Student: The target is 5-formyltetrahydrofolate cyclo-ligase from Pseudobutyrivibrio: MERYQSSKELRLTYKQLRDEAPIDLRNCKSKAIVSNVLALLESDFKGANIFLCYYPFGSEINLLPLYEKLLAEGRLLYFPVSDAKNHRLYFYKISDLKKDFHVGAYNIMEPNDTLKVFEYDINQNIICITPGLIFDRAFNRIGYGAGFYDRFLSDKPNIIKLAPCFESQLLASIPSQAHDIKMDIIITENEVLKGDKL

The starting design is an 80-residue minibinder: GPEERLEADVRGFRESMDAFLEAFPSLSKEERKEQLKALMRQFYEALLRAFAEGNKEIRKRLNAVLHEGAMRIVELRRAE

The two are predicted to dock like this:
Amino acid sequence: MERYQSSKELRLTYKQLRDEAPIDLRNCKSKAIVSNVLALLESDFKGANIFLCYYPFGSEINLLPLYEKLLAEGRLLYFPVSDAKNHRLYFYKISDLKKDFHVGAYNIMEPNDTLKVFEYDINQNIICITPGLIFDRAFNRIGYGAGFYDRFLSDKPNIIKLAPCFESQLLASIPSQAHDIKMDIIITENEVLKGDKL
Amino acid sequence: GPEERLEADVRGFRESMDAFLEAFPSLSKEERKEQLKALMRQFYEALLRAFAEGNKEIRKRLNAVLHEGAMRIVELRRAE
């Protein structure tokens, strides 16, 4: 029994745990996480100018204050649209968190389709703020099941993968495959974990 | 004082979790649901107090009790 439940069972359990946490508690945690991310960027990643982001949905960490700060600092922020048919993510540059989005499928905020598309350049310092439902202390991630981020990141190893995470979603160990993408940094409301390759 | 209250919160939540886990095999499905609900409410209230006091250490200790308990529940369910 020291092995974990299947990834599907873990997703169901931990999604419910996150959804059931009171909103005022999630807000407290989100503020602390944003503060920890900003401190890390200032201390360790002053040169990072390009951020691949995600728009928070449902019980996800409220990262909007982080994004407003980064935009005010002149950073370049890109947000994803999933193409389910082709199993790909495309990222679009946004300048305004309100005007550059529309409500898409399942009430998910999507960048407007007239915006500039992100083009990967290995010579740029890029941070991907990577969503996930469950993370572990070995820097593994369980996402929402479709594998979009794993596919997007697999051929872009120079992108720094920074995972905001409620500490209740951070486990000692979770199931993983040899080809799964590991995070470089995990940040909770209580701690910052940096991987060995940094 | 507030620090003593936060220490009692951690101790109380651990004691409540341990009691729930000990009773788990003999509880009905509905009893498990109701006791988990009460346990999670206790956890959330303790966490909010720890946030109000800016106490990271208490927050970490509360989360540790939750994670240990969650893994024990998984084990208990599989043994049935």
């Amino acid at each position: 029994m020291e092995r974990y439940q299947s990834s599907k069972e873990l997703r169901l359990t931990y999604k419910q745990l996150r959804d059931e946490a009171p909103i005022d508690l999630r807000n407290c945690k989100s503020k602390a996480i944003v503060s920890n991310v900003l401190a890390l960027l200032e201390s360790d990643f002053k040169g990072a100018n390009i951020f691949l982001c995600y728009y928070p949905f449902g019980s996800e960490i409220n990262l909007l204050p982080l994004y407003e700060k980064l935009l005010a600092e002149g950073r370049l922020l890109y947000f994803p649209v999933s193409d389910a048919k082709n199993h790909r993510l495309y990222f679009y540059k946004i300048s305004d968190l309100k005007k550059d989005f529309h409500v898409g499928a399942y009430n998910i905020m999507e960048p407007n389709d007239t915006l500039k598309v992100f083009e990967y350049d290995i010579n740029q310092n890029i941070i991907c703020i990577t969503p996930g439902l469950i993370f572990d202390r070995a820097f593994n991630r369980i996402g929402y099941g479709a594998g979009f981020y794993d596919r997007f990141l697999s051929d872009k190893p120079n992108i720094i993968k920074l995972a905001p995470c409620f500490e209740s979603q951070l486990l000692a160990s979770i199931p993983s495959q040899a080809h799964d993408i590991k995070m470089d940094i995990i940040i909770t409301e209580n701690e910052v974990l940096k991987g060995d390759k940094l | 004082g507030p620090e003593e209250r936060l220490e009692a919160d951690v101790r109380g939540f651990r004691e409540s979790m341990d009691a729930f886990l000990e009773a788990f095999p003999s509880l009905s499905k509905e009893e498990r649901k109701e006791q988990l609900k009460a346990l999670m409410r206790q956890f959330y209230e303790a966490l909010l107090r720890a946030f109000a006091e800016g106490n990271k250490e208490i927050r970490k200790r509360l989360n540790a009790v939750l994670h240990e308990g969650a893994m024990r529940i998984v084990e208990l369910r599989r043994a049935e």

Where does it sit?

Tutor: Its second and third helices face a helical stretch of the target, from S6 to K29, and loops around E167 to L171 and N190. All structures and binding outcomes here are computed, not measured.

Student: Binder V74, in helix 3, has no stable target contact. Should V74A bind worse than the start?

Tutor: Yes, it is predicted to bind worse. No reliable pose emerges, so contacts cannot explain the loss.

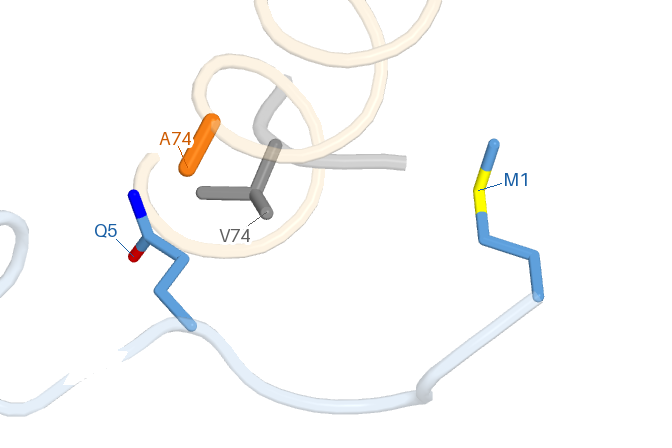
V74A, with the old side chain gray, the new one orange, and target M1 and Q5 blue. In every panel, a dashed line is a polar contact in that particular model; the text goes by what most predictions agree on, which may be fewer bonds.

Student: Binder L66, in helix 3, rests on target L17. Is L66V expected to keep, gain or lose binding?

Tutor: Likely to keep it. Valine only grazes target Y14 and L17, but binder F43 now meets L17, which may compensate. The start remains the running best.

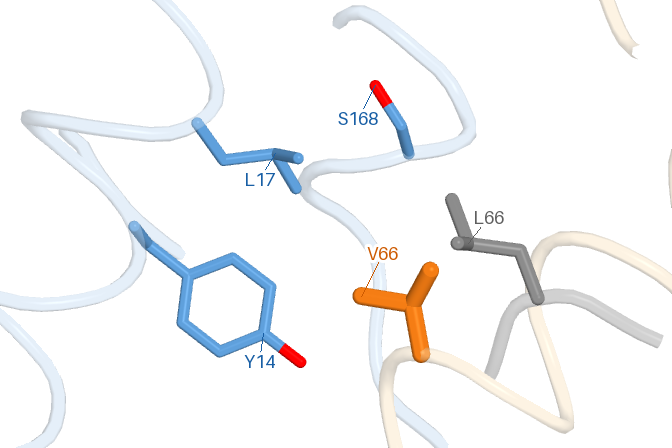
L66V beside target Y14, L17 and S168.

Student: Binder H67, in helix 3, hydrogen-bonds to the backbone of target E167 and L170 and touches S168. Up, down or flat for H67M?

Tutor: Predicted binding goes down, with no dependable pose. Methionine cannot replace those hydrogen bonds, which probably help seat the helix.

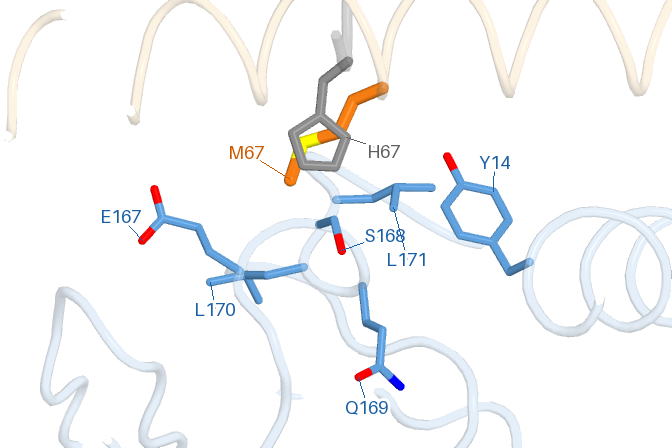
H67M with target Y14 and the loop from E167 to L171.

Student: Binder A70, a turn along, brushes target Y14. Does A70S improve or worsen binding?

Tutor: It worsens predicted binding, and the placement becomes uncertain. A hydroxyl may be costly to bury beside that ring.

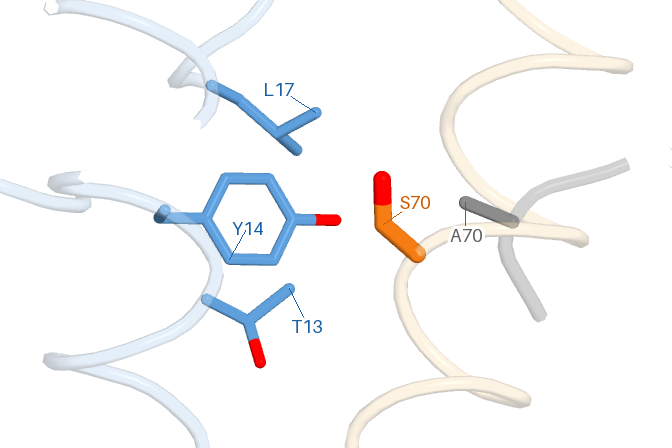
A70S near target T13, Y14 and L17.

Student: Binder R59, in helix 3, hydrogen-bonds to target N190. Should R59T bind worse than the running best?

Tutor: No, it should bind about the same. Threonine also bonds to N190, suggesting that arginine's length and charge are dispensable.

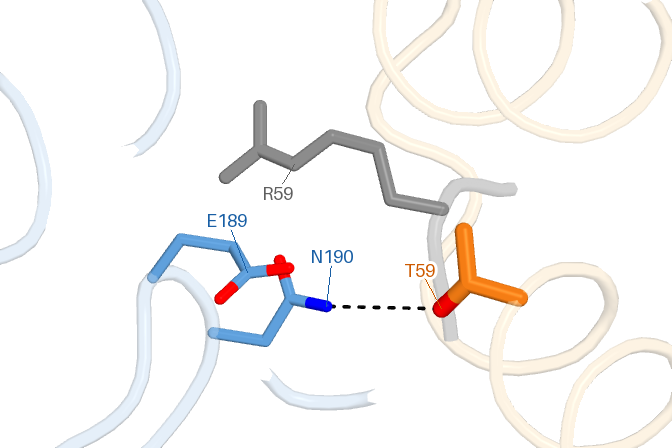
R59T beside target E189 and N190.

Student: Binder F24, in helix 1, makes no lasting target contact. Would F24Y keep, gain or lose binding?

Tutor: It is expected to keep it. Tyrosine makes none either, so its hydroxyl probably has nothing to offer the interface.

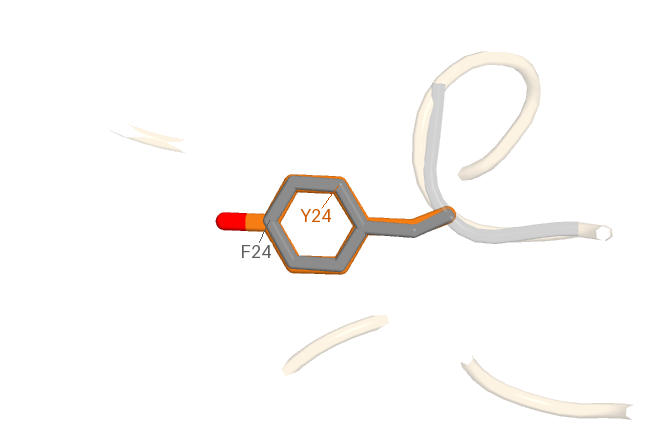
F24Y, with the old binder overlaid on the new pose.

Student: Back at binder R59 and its bond to target N190, is R59S up, down or flat?

Tutor: Flat, by prediction. Serine only skims target E167 and N190, so even the hydrogen bond seems optional. No change is carried forward so far.

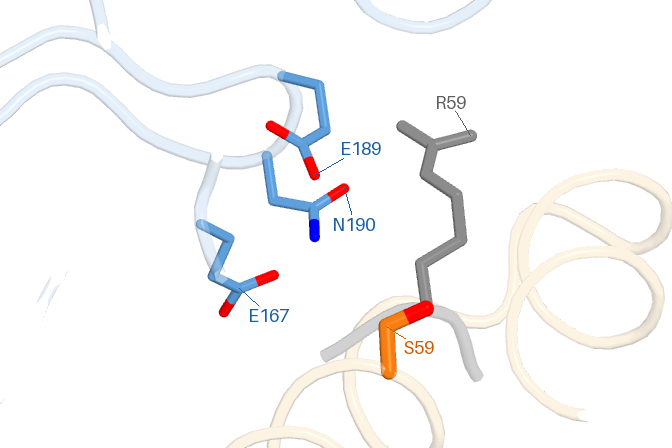
R59S near target E167, E189 and N190.

Student: Binder N63, in helix 3, lies against target E167. Does N63L improve or worsen binding?

Tutor: It greatly improves predicted binding and becomes the running best. Leucine still lies against E167, perhaps covering the carbon part of that side chain at a lower cost in shed water. Binder K33, L36 and M40 also gain contact with target E20, while binder L47 and F51 leave target L25.

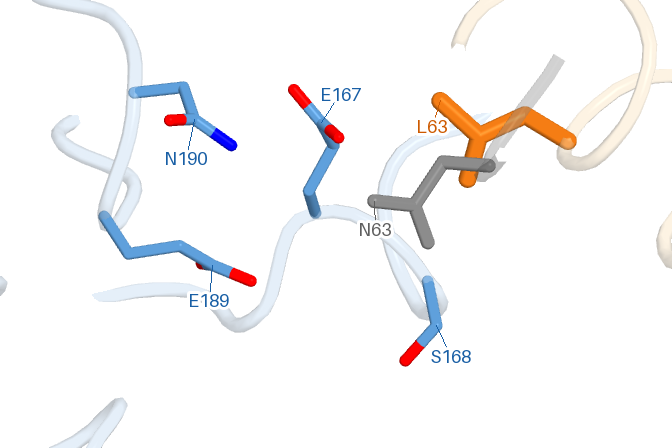
N63L among target E167, S168, E189 and N190.

Student: In that design, binder I73, in helix 3, touches target T13. Should I73N bind worse?

Tutor: No, about the same is predicted, so isoleucine stays. Asparagine loses the contact and the pose shifts. A new hydrogen bond from binder Y44 to the backbone of target L17 may offset the loss.

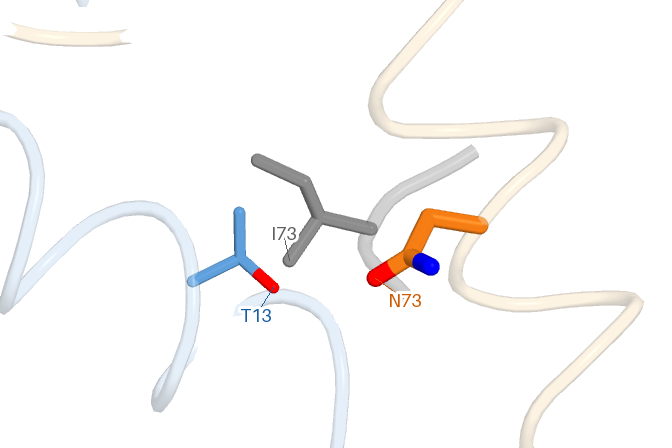
I73N with target T13.

Student: Binder R41, in helix 2, leans on target P22. Is R41I expected to keep, gain or lose binding?

Tutor: Likely to lose a great deal. Isoleucine finds no steady partner, and binder K33 and L36 leave target E20. This position may need arginine's reach or its charge near an acidic stretch.

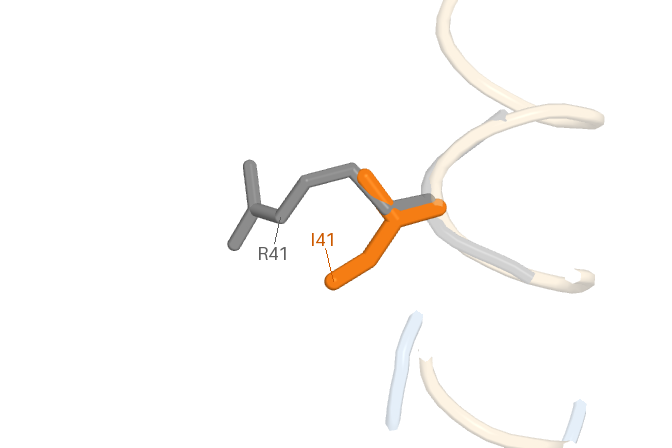
R41I, with the old binder superimposed on the new pose.

Student: Binder R77, late in helix 3, touches target L12 and hydrogen-bonds to T13 and Q16. Up, down or flat for R77P?

Tutor: Down, in the prediction. Those contacts disappear and the binder shifts. Proline cannot donate such bonds and may also distort the helix.

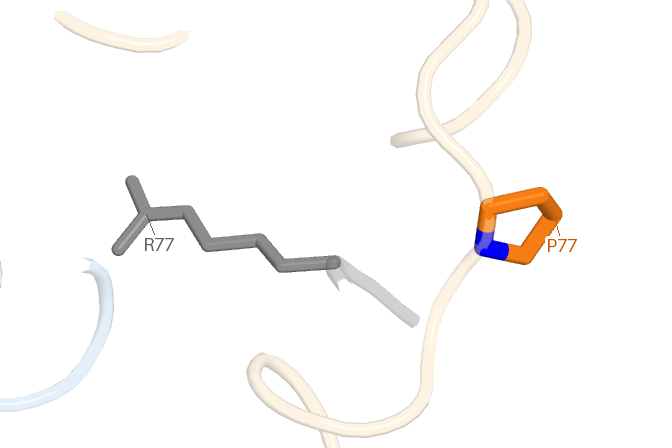
R77P, with the old binder laid over the new pose.

Student: Returning to binder I73, against target T13, does I73F improve or worsen binding?

Tutor: It sharply worsens modelled binding. Phenylalanine hardly meets T13, and the pose moves. Since asparagine is tolerated, the ring's bulk is a likelier cause than the weakened contact.

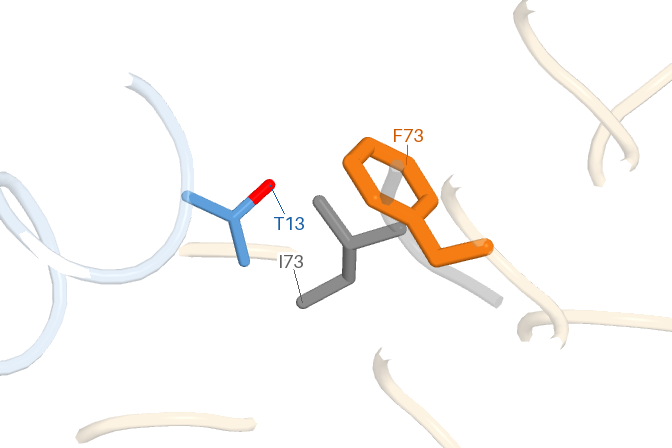
I73F with target T13.

Student: Binder L36, in helix 2, contacts target Q16, L17 and E20. Should L36I bind worse than the running best?

Tutor: No, it is predicted to bind better, and joins N63L in the running best. Isoleucine keeps Q16 and E20 but drops L17. Its shape may fit better, though the contacts do not explain the gain.

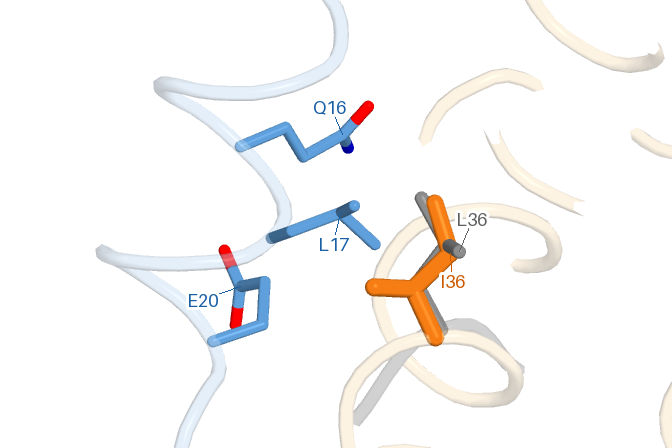
L36I beside target Q16, L17 and E20.

Student: Binder M71, in helix 3, touches target L10. Would M71F keep, gain or lose binding?

Tutor: It is expected to keep it, and methionine stays. The ring reaches target Y14 and L171 as well as L10, so broader contact need not bring a benefit.

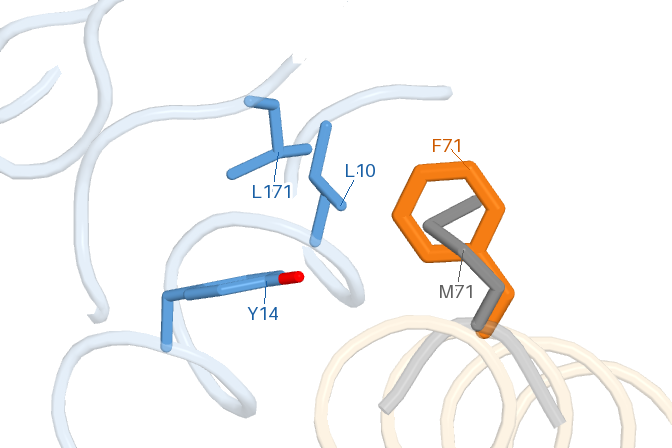
M71F among target L10, Y14 and L171.

Student: Binder Y44, in helix 2, lies on target A21, L25 and K29 and hydrogen-bonds to S168. Up, down or flat for Y44D?

Tutor: Predicted binding goes up, and the change is carried forward. Aspartate still touches L25 and forms a salt bridge with K29, while binder F51 gains contact with target N190. The charge pairing plausibly outweighs the lost ring contacts.

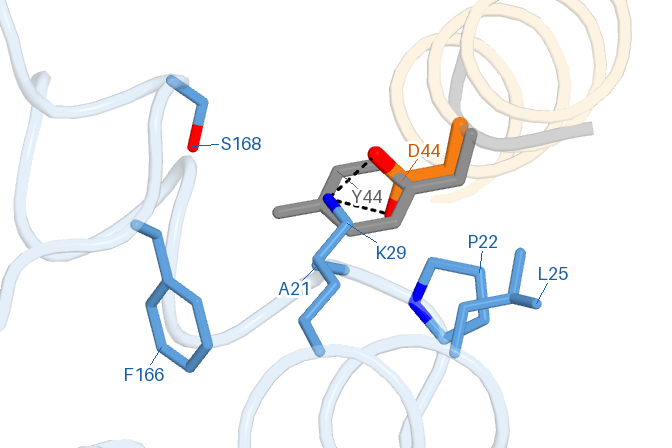
Y44D with target A21, P22, L25, K29, F166 and S168.

Student: Binder I73 still rests on target T13. Does I73H improve or worsen binding?

Tutor: It worsens computed binding severely, leaving no trustworthy pose. As with phenylalanine, a rigid ring may not fit here.

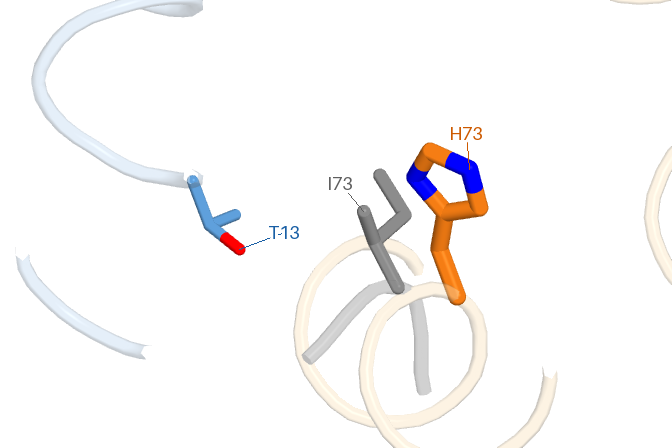
I73H with target T13.

Student: Binder R77 now touches target E9 and L12 and hydrogen-bonds to T13 and Q16. Should R77K bind worse?

Tutor: No, it is predicted to bind about the same, so arginine stays. Lysine keeps the Q16 bond and forms a salt bridge with target E9, while binder R78 loses its own bridge to E9. The trade probably evens out.

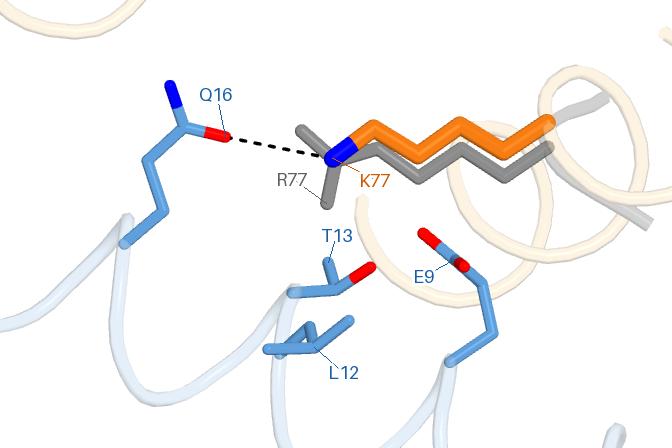
R77K near target E9, L12, T13 and Q16.

Student: Which design is best overall?

Tutor: The one carrying N63L, L36I and Y44D, predicted to bind far better than the start: GPEERLEADVRGFRESMDAFLEAFPSLSKEERKEQIKALMRQFDEALLRAFAEGNKEIRKRLLAVLHEGAMRIVELRRAE

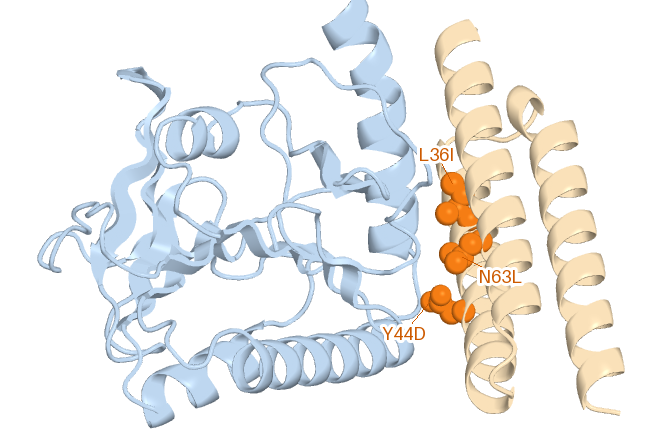
The final complex, with the target pale blue, the binder pale orange, and side chains that differ from the start as orange spheres.

Student: What does this target want from a binder?

Tutor: The predictions favor nonpolar packing flanked by complementary charges. On binder helix 2, that means I36 and M40 against the target's Q16 to A21 stretch, R41 reaching target P22 and pairing with D24, and an acidic residue at 44 facing target K29.

On helix 3, they favor leucine at 63 against target E167 and histidine at 67, which hydrogen-bonds to target Y14 and the L170 backbone. Small, nonpolar A70 suits target Y14, and V74 fits against target E9, L10 and T13 in the final pose. Long, positive side chains at binder 77 and 78 meet the area around target E9. Binder positions 24, 59, 66 and 71 tolerate the changes tried.

The predictions disfavor rings at binder 73, isoleucine at 41, methionine at 67, serine at 70, alanine at 74 and proline at 77.